# Mutating an antibody Fv against an antibiotic biosynthesis monooxygenase family protein

The target, an antibiotic biosynthesis monooxygenase family protein from Rhodospirillales: MAIARIWSCRADPKDPDAYPRHFRDKVLPELDTIPGFLGAMLMRRDLDGAIEYTVLTRWVSLDVIRRFTGRDVNAAVVHPDIAVALIDYDQTVTHSEIVEKVWSSR

The starting Fv, with heavy (H:) and light (L:) chains each numbered sequentially: VH: EVQLVQSGAEVKKPGESLKISCKGSGYTFTSKSIGWVRQMPGKGLEWMGVINPDNSGTRYSPSFQGQVTISADKSISTAYLQWSSLKASDTAMYYCARGLYGSGRGVSYEGLDVWGKGTTVTVSS VL: QSVLTQPPSASGTPGQRVTISCSGSSSNFGSGLVYWYQQLPGTAPKLFIYRNDRRPSGVPDRFSGSKSGTSASLAISGLRSEDEADYYCAAQDISLNSTVFGTGTKVTVL

All structures and binding effects here are computed predictions, not laboratory measurements.

1. What does H:Gly104Leu/L:Ser31Thr, in CDR-H3 and CDR-L1, do to the starting design? Predicted affinity decreases sharply. H:Gly104 originally grazes target Arg45, Leu47 and Glu52, and L:Ser31 grazes Ala83, Val84, Leu86 and Ile87 (unprefixed residues are always the target's). The variant has no reliable pose. Either larger side chain might crowd the interface.

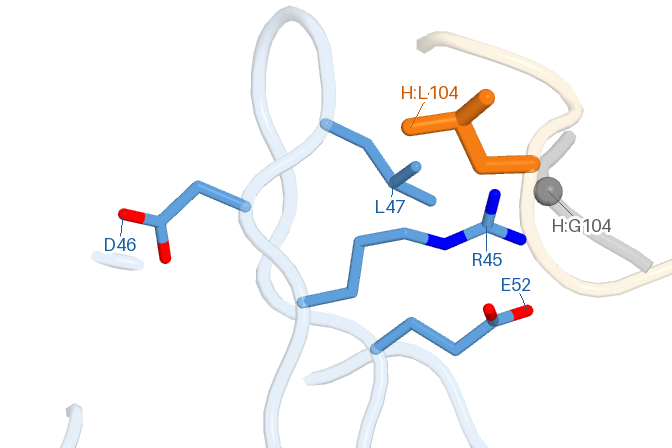
H:Gly104Leu overlaid on the earlier pose near Arg45, Leu47 and Glu52, with the old side chain gray, the new one orange and target residues blue. The close-ups each come from a single predicted structure, whose polar contacts are dashed; the discussion ignores those that don't recur across predictions.

2. What about L:Ser31Asp alone? Predicted affinity decreases steeply, and the complex cannot be modelled with confidence. The serine borders the hydrophobic Ala83, Val84, Leu86 and Ile87, where a carboxylate would probably shed water without finding a partner.

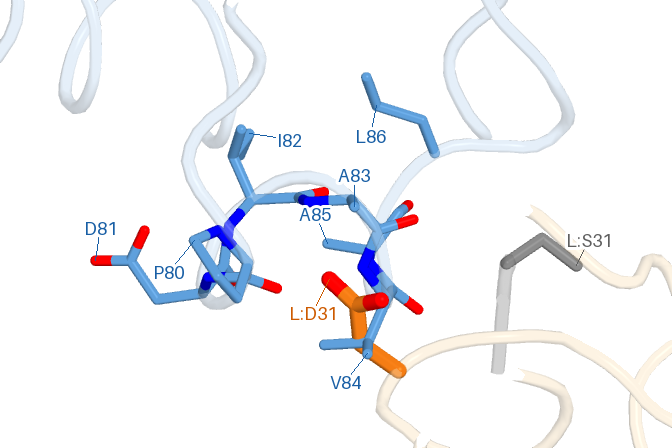
L:Ser31Asp overlaid on the earlier pose near Ala83, Val84 and Leu86.

3. How does H:Val107Asn in CDR-H3 fare? It brings a large decrease in predicted affinity. The valine only brushes Arg10 and Asp88, yet no dependable pose emerges with asparagine. Such faint contacts explain little, though valine's branched side chain may help shape the loop.

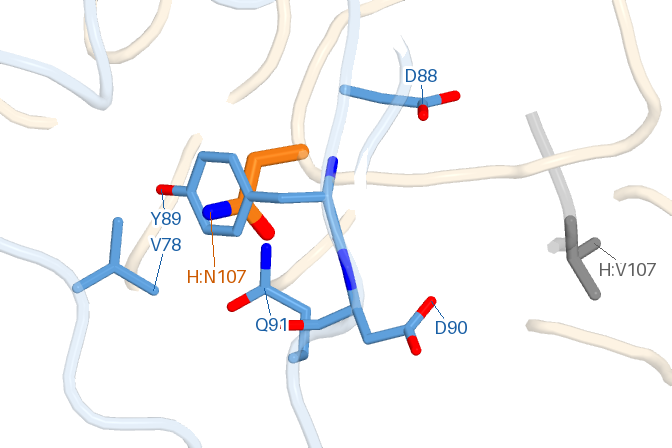
H:Val107Asn overlaid on the earlier pose near Asp88 and Tyr89.

4. What follows from L:Ile94Lys in CDR-L3? Predicted affinity increases, and this becomes the best design so far. The isoleucine skims Tyr89, while the lysine makes no lasting target contact, so the contacts do not explain the gain.

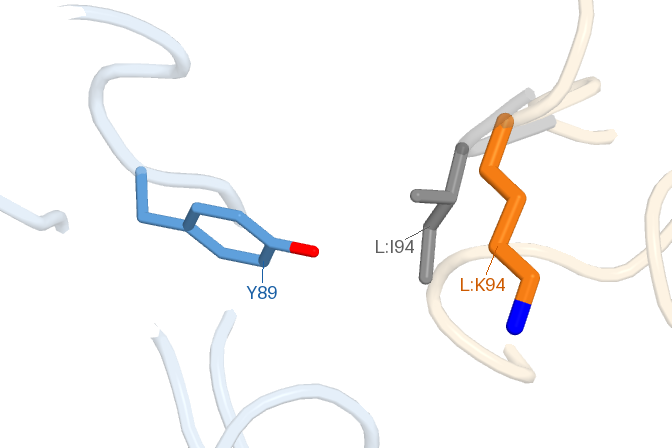
L:Ile94Lys near Tyr89.

5. With L:Lys94 in place, what does H:Lys32Gly in CDR-H1 do? Predicted affinity decreases greatly. H:Lys32 rests against Asp48 and forms a salt bridge with it. Glycine can do neither, and the pose becomes uncertain, suggesting that this charge pair anchors the antibody.

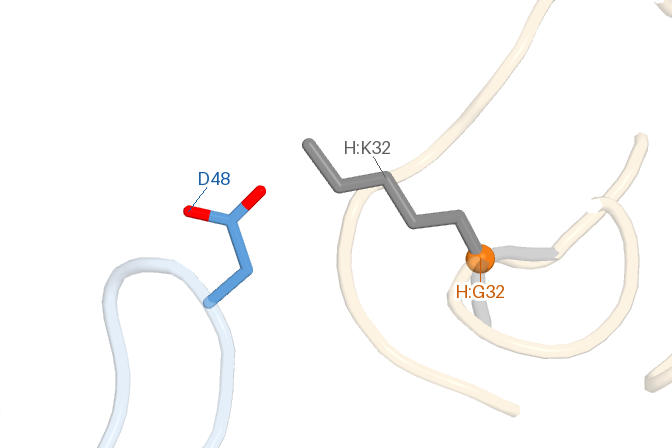
H:Lys32Gly overlaid on the earlier pose near Asp48.

6. How does H:Ser108Thr/L:Leu33His, in CDR-H3 and CDR-L1, compare? The decrease in predicted affinity is large. H:Ser108 lightly touches Asp88, and L:Leu33 lightly touches Val84, Leu86 and Ile87. Without a trustworthy pose for the variant, neither mutation can be singled out.

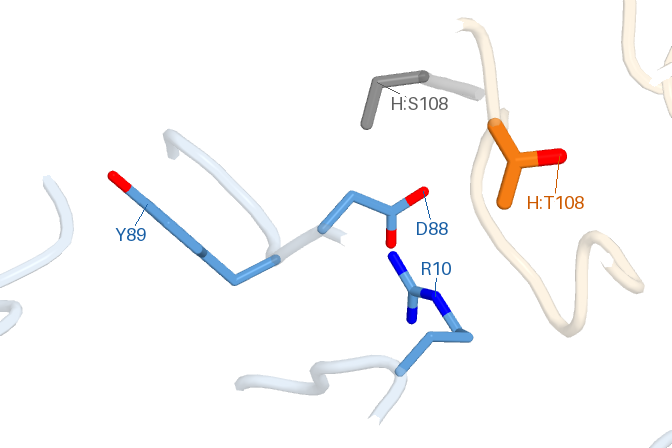
H:Ser108Thr overlaid on the earlier pose near Arg10 and Asp88.

7. What happens with H:Tyr101Thr/H:Ser108Thr/H:Glu110Asp, all in CDR-H3? Predicted affinity decreases sharply, and no clear binding mode emerges. Beforehand, H:Tyr101 lies against Ile87, H:Glu110 grazes it and H:Ser108 grazes Asp88. H:Ser108Thr is shared with variant 6, which makes it a suspect without proving the case.

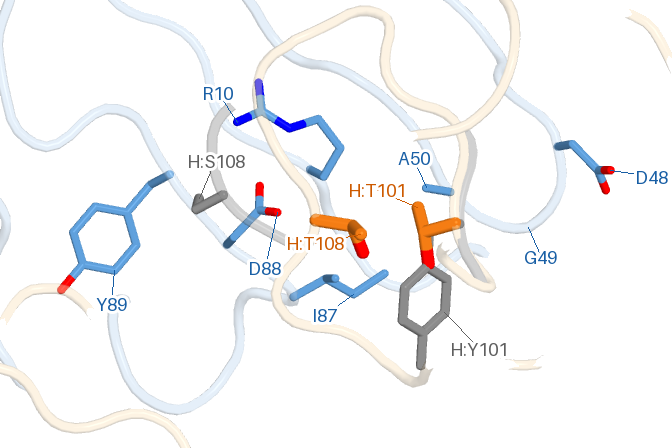
H:Tyr101Thr/H:Ser108Thr overlaid on the earlier pose near Arg10, Gly49, Ile87 and Asp88.

8. What does H:Tyr101Thr/L:Gly32Pro/L:Leu33His, across CDR-H3 and CDR-L1, produce? Predicted affinity increases, and all three mutations are carried forward. H:Thr101 sits against Gly49 instead of Ile87. L:Pro32 covers Ala83 and Val84, where glycine had no steady contact. L:His33 packs against Ile87 and hydrogen-bonds to the Leu86 backbone, which a leucine side chain cannot do. Elsewhere, the backbones of H:Ser103 and H:Val107 bond to Arg10 and that of H:Tyr109 to Asp88, while L:Arg51 loses its packing against Asp12. The credit cannot be divided, but H:Thr101 and L:His33 are evidently tolerated here, deepening the suspicion of H:Ser108Thr.

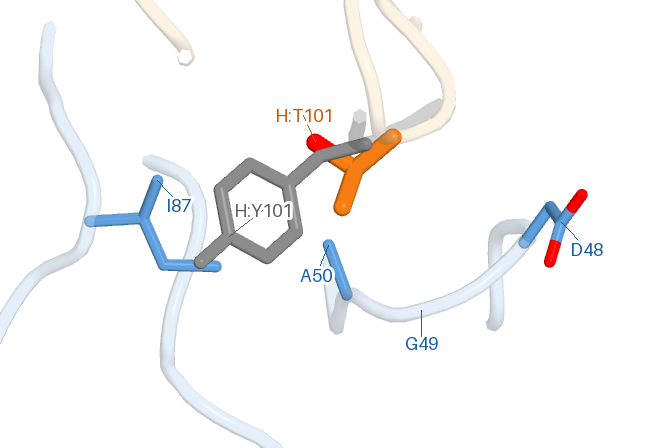
H:Tyr101Thr near Asp48, Gly49 and Ile87.

9. What is the effect of H:Gly104Glu/H:Arg105Pro/H:Ser108Thr in CDR-H3? Predicted affinity decreases heavily, leaving no credible pose. H:Arg105 had hydrogen-bonded to Ser8 and, through its backbone, to Glu52. Proline lacks both the long polar side chain and the backbone NH. Glutamate at H:104 might also crowd or repel Glu52, and H:Ser108Thr again clouds the cause.

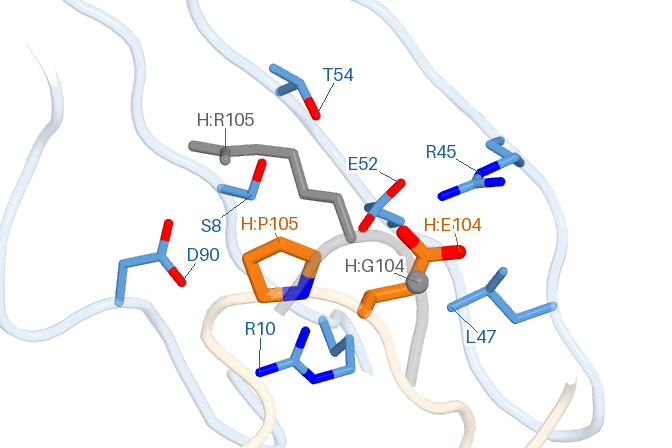
H:Gly104Glu/H:Arg105Pro overlaid on the earlier pose near Ser8, Arg45 and Glu52.

10. How does the same loop respond to H:Gly102His/H:Tyr109Ser? There is a steep decrease in predicted affinity, with no reliable pose. Both original residues bond through their backbones, H:Gly102 to the Asp48 backbone and H:Tyr109 to Asp88. New side chains could disturb these bonds by changing the loop's shape.

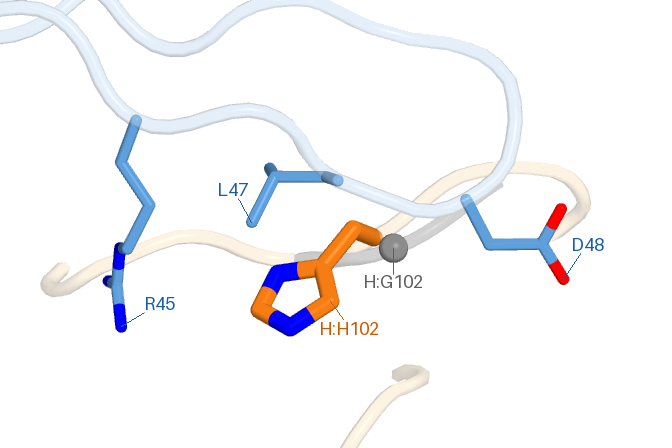
H:Gly102His overlaid on the earlier pose near Leu47 and Asp48.

11. What comes of H:Val107Asp/L:His33Ile/L:Gln92Tyr, in CDR-H3, CDR-L1 and CDR-L3? Predicted affinity decreases greatly, and the pose is unresolved. Isoleucine cannot supply the histidine's bond to Leu86, and aspartate may disturb the H:Val107 backbone bond to Arg10. L:Gln92 had only skimmed Asp88 and Gln91. Any of the three could be responsible.

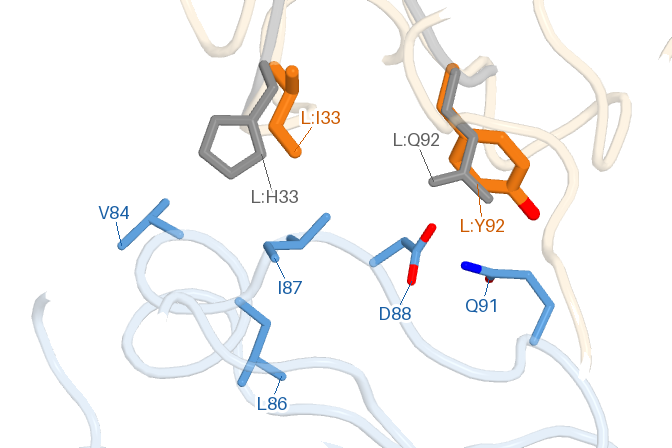
L:His33Ile/L:Gln92Tyr overlaid on the earlier pose near Leu86, Ile87 and Gln91.

12. Where does H:Tyr109Phe/L:His33Leu/L:Arg54Tyr, in CDR-H3, CDR-L1 and CDR-L2, lead? Predicted affinity decreases. L:Tyr54 removes a like-charge encounter with Lys14 and hydrogen-bonds to both Lys14 and Asp12, but gives up the Asp12 salt bridge. L:Leu33 keeps Ile87 but loses the Leu86 bond, and H:Phe109 loses the backbone bond to Asp88. Arg10 switches partners from H:Ser103 and H:Val107 to H:Thr101 and H:Gly102. The losses appear to outweigh the gains.

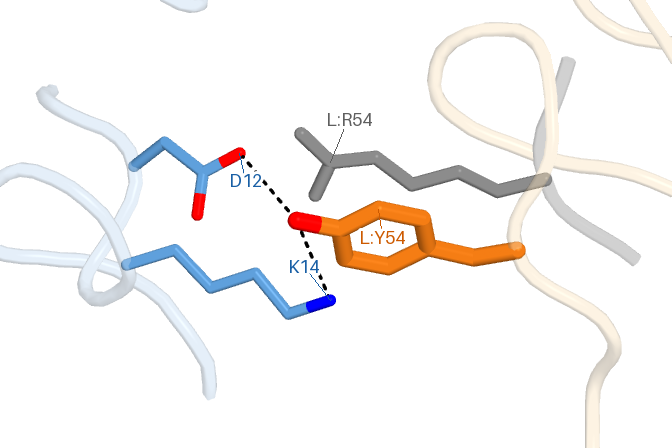
L:Arg54Tyr near Asp12 and Lys14.

13. What does H:Gly106Ala/H:Glu110Asp in CDR-H3 do? Predicted affinity increases, making this the best design so far. H:Ala106 only brushes Arg10, as glycine did, while the shorter H:Asp110 settles against Ile87, which glutamate merely grazed. Arg10 now bonds to H:Thr101, H:Ser108 and the H:Gly102 backbone, and the backbone bonds from H:Ser103, H:Val107 and H:Tyr109 disappear. Together the mutations may fit the loop better around Arg10.

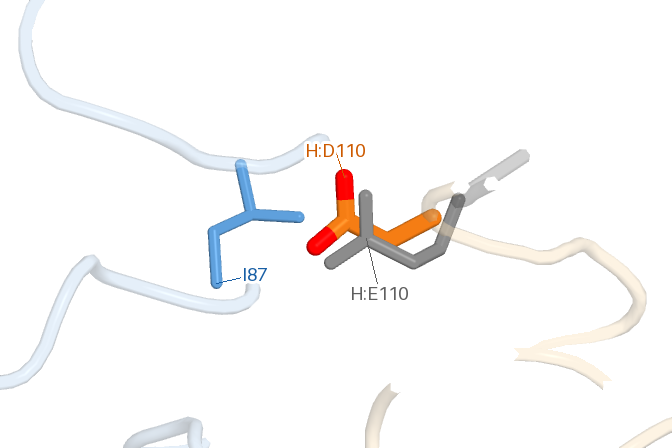
H:Glu110Asp near Ile87.

14. How does H:Ser108Thr/H:Tyr109Phe/L:Asp93Tyr, in CDR-H3 and CDR-L3, perform? Predicted affinity decreases sharply. H:Ser108 hydrogen-bonds to Arg10 and Asp88, whereas threonine hardly reaches either, perhaps because its methyl group misaligns the hydroxyl. H:Thr101 and H:Gly102 also lose Arg10, although H:Phe109 gains a backbone bond to Asp88. Neither residue at L:93 keeps a target contact.

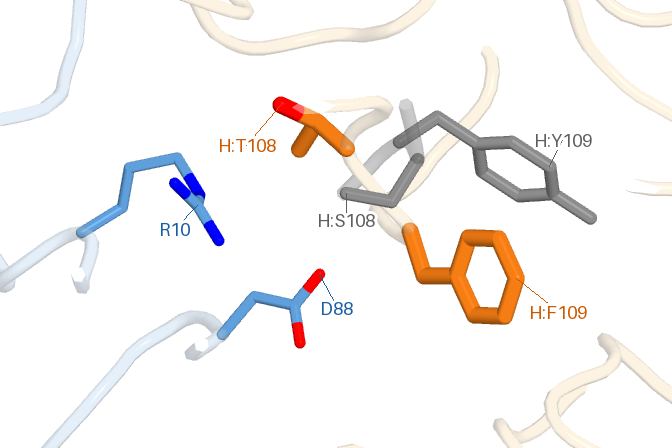
H:Ser108Thr/H:Tyr109Phe near Arg10 and Asp88.

15. What results from H:Thr101Tyr/H:Arg105Lys/L:His33Leu, in CDR-H3 and CDR-L1? Predicted affinity shows a large decrease. H:Tyr101 lies against Ala50 and Ile87 but forfeits the Arg10 bond. H:Lys105 keeps Ser8 and loses Glu52, and L:Leu33 loses the Leu86 bond. H:Asp110 and L:Arg51 both leave Ile87. A new salt bridge from H:Asp110 to Arg10 apparently cannot compensate.

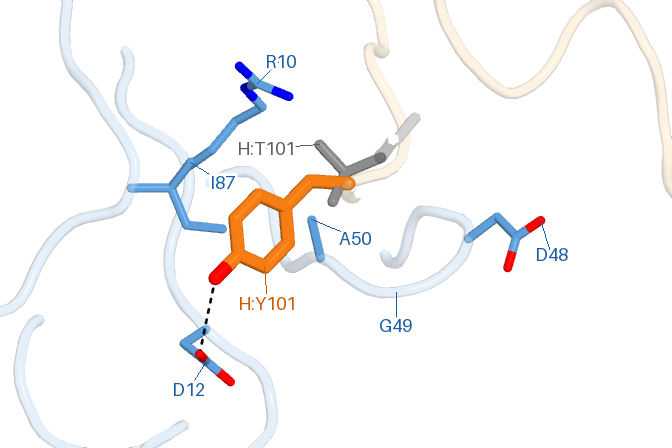
H:Thr101Tyr near Arg10, Ala50 and Ile87.

16. What about H:Ser108Thr/H:Tyr109Phe/L:Ser31Gly, in CDR-H3 and CDR-L1? Predicted affinity decreases steeply, and no convincing pose is found. H:Tyr109 had only grazed Arg10, and L:Ser31 had no steady contact. Disturbing the H:Ser108 bonds to Arg10 and Asp88 is a plausible cause, though the mutation is never tested alone.

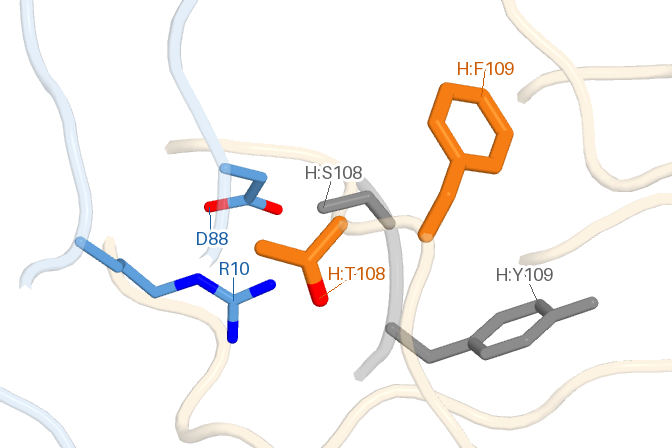
H:Ser108Thr/H:Tyr109Phe overlaid on the earlier pose near Arg10 and Asp88.

Variant 13 is the best overall, carrying H:Tyr101Thr/H:Gly106Ala/H:Glu110Asp/L:Gly32Pro/L:Leu33His/L:Ile94Lys. Its predicted affinity is far above the starting design's, and its interface is modelled with moderate confidence.

The final sequence: VH: EVQLVQSGAEVKKPGESLKISCKGSGYTFTSKSIGWVRQMPGKGLEWMGVINPDNSGTRYSPSFQGQVTISADKSISTAYLQWSSLKASDTAMYYCARGLTGSGRAVSYDGLDVWGKGTTVTVSS VL: QSVLTQPPSASGTPGQRVTISCSGSSSNFGSPHVYWYQQLPGTAPKLFIYRNDRRPSGVPDRFSGSKSGTSASLAISGLRSEDEADYYCAAQDKSLNSTVFGTGTKVTVL

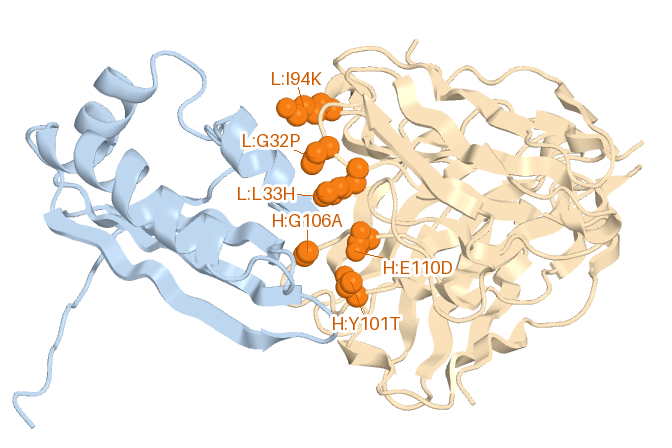
The whole final complex, with the target pale blue, the binder pale orange and side chains that differ from the start as orange spheres.

Against this target, the predictions favor positive side chains facing the exposed aspartates: H:Lys32 at Asp48, and L:Arg51 and L:Arg54 at Asp12. In CDR-H3 they favor small hydroxyl residues, H:Thr101 and H:Ser108, around Arg10 and Asp88, with H:Gly102 bonding to Arg10 and Asp48 and H:Arg105 reaching Ser8 and Glu52. The hydrophobic patch suits L:Pro32 at Val84, the short H:Asp110 at Ile87, and L:His33, which combines packing with a bond to the Leu86 backbone.

The predictions argue against removing the H:Lys32 side chain, placing aspartate at L:31 or putting asparagine at H:107. On evidence from combined mutations only, they also disfavor threonine at H:108, larger residues at H:102 and H:104, replacing H:Arg105 or H:Tyr109, and exchanging L:His33 for an aliphatic side chain.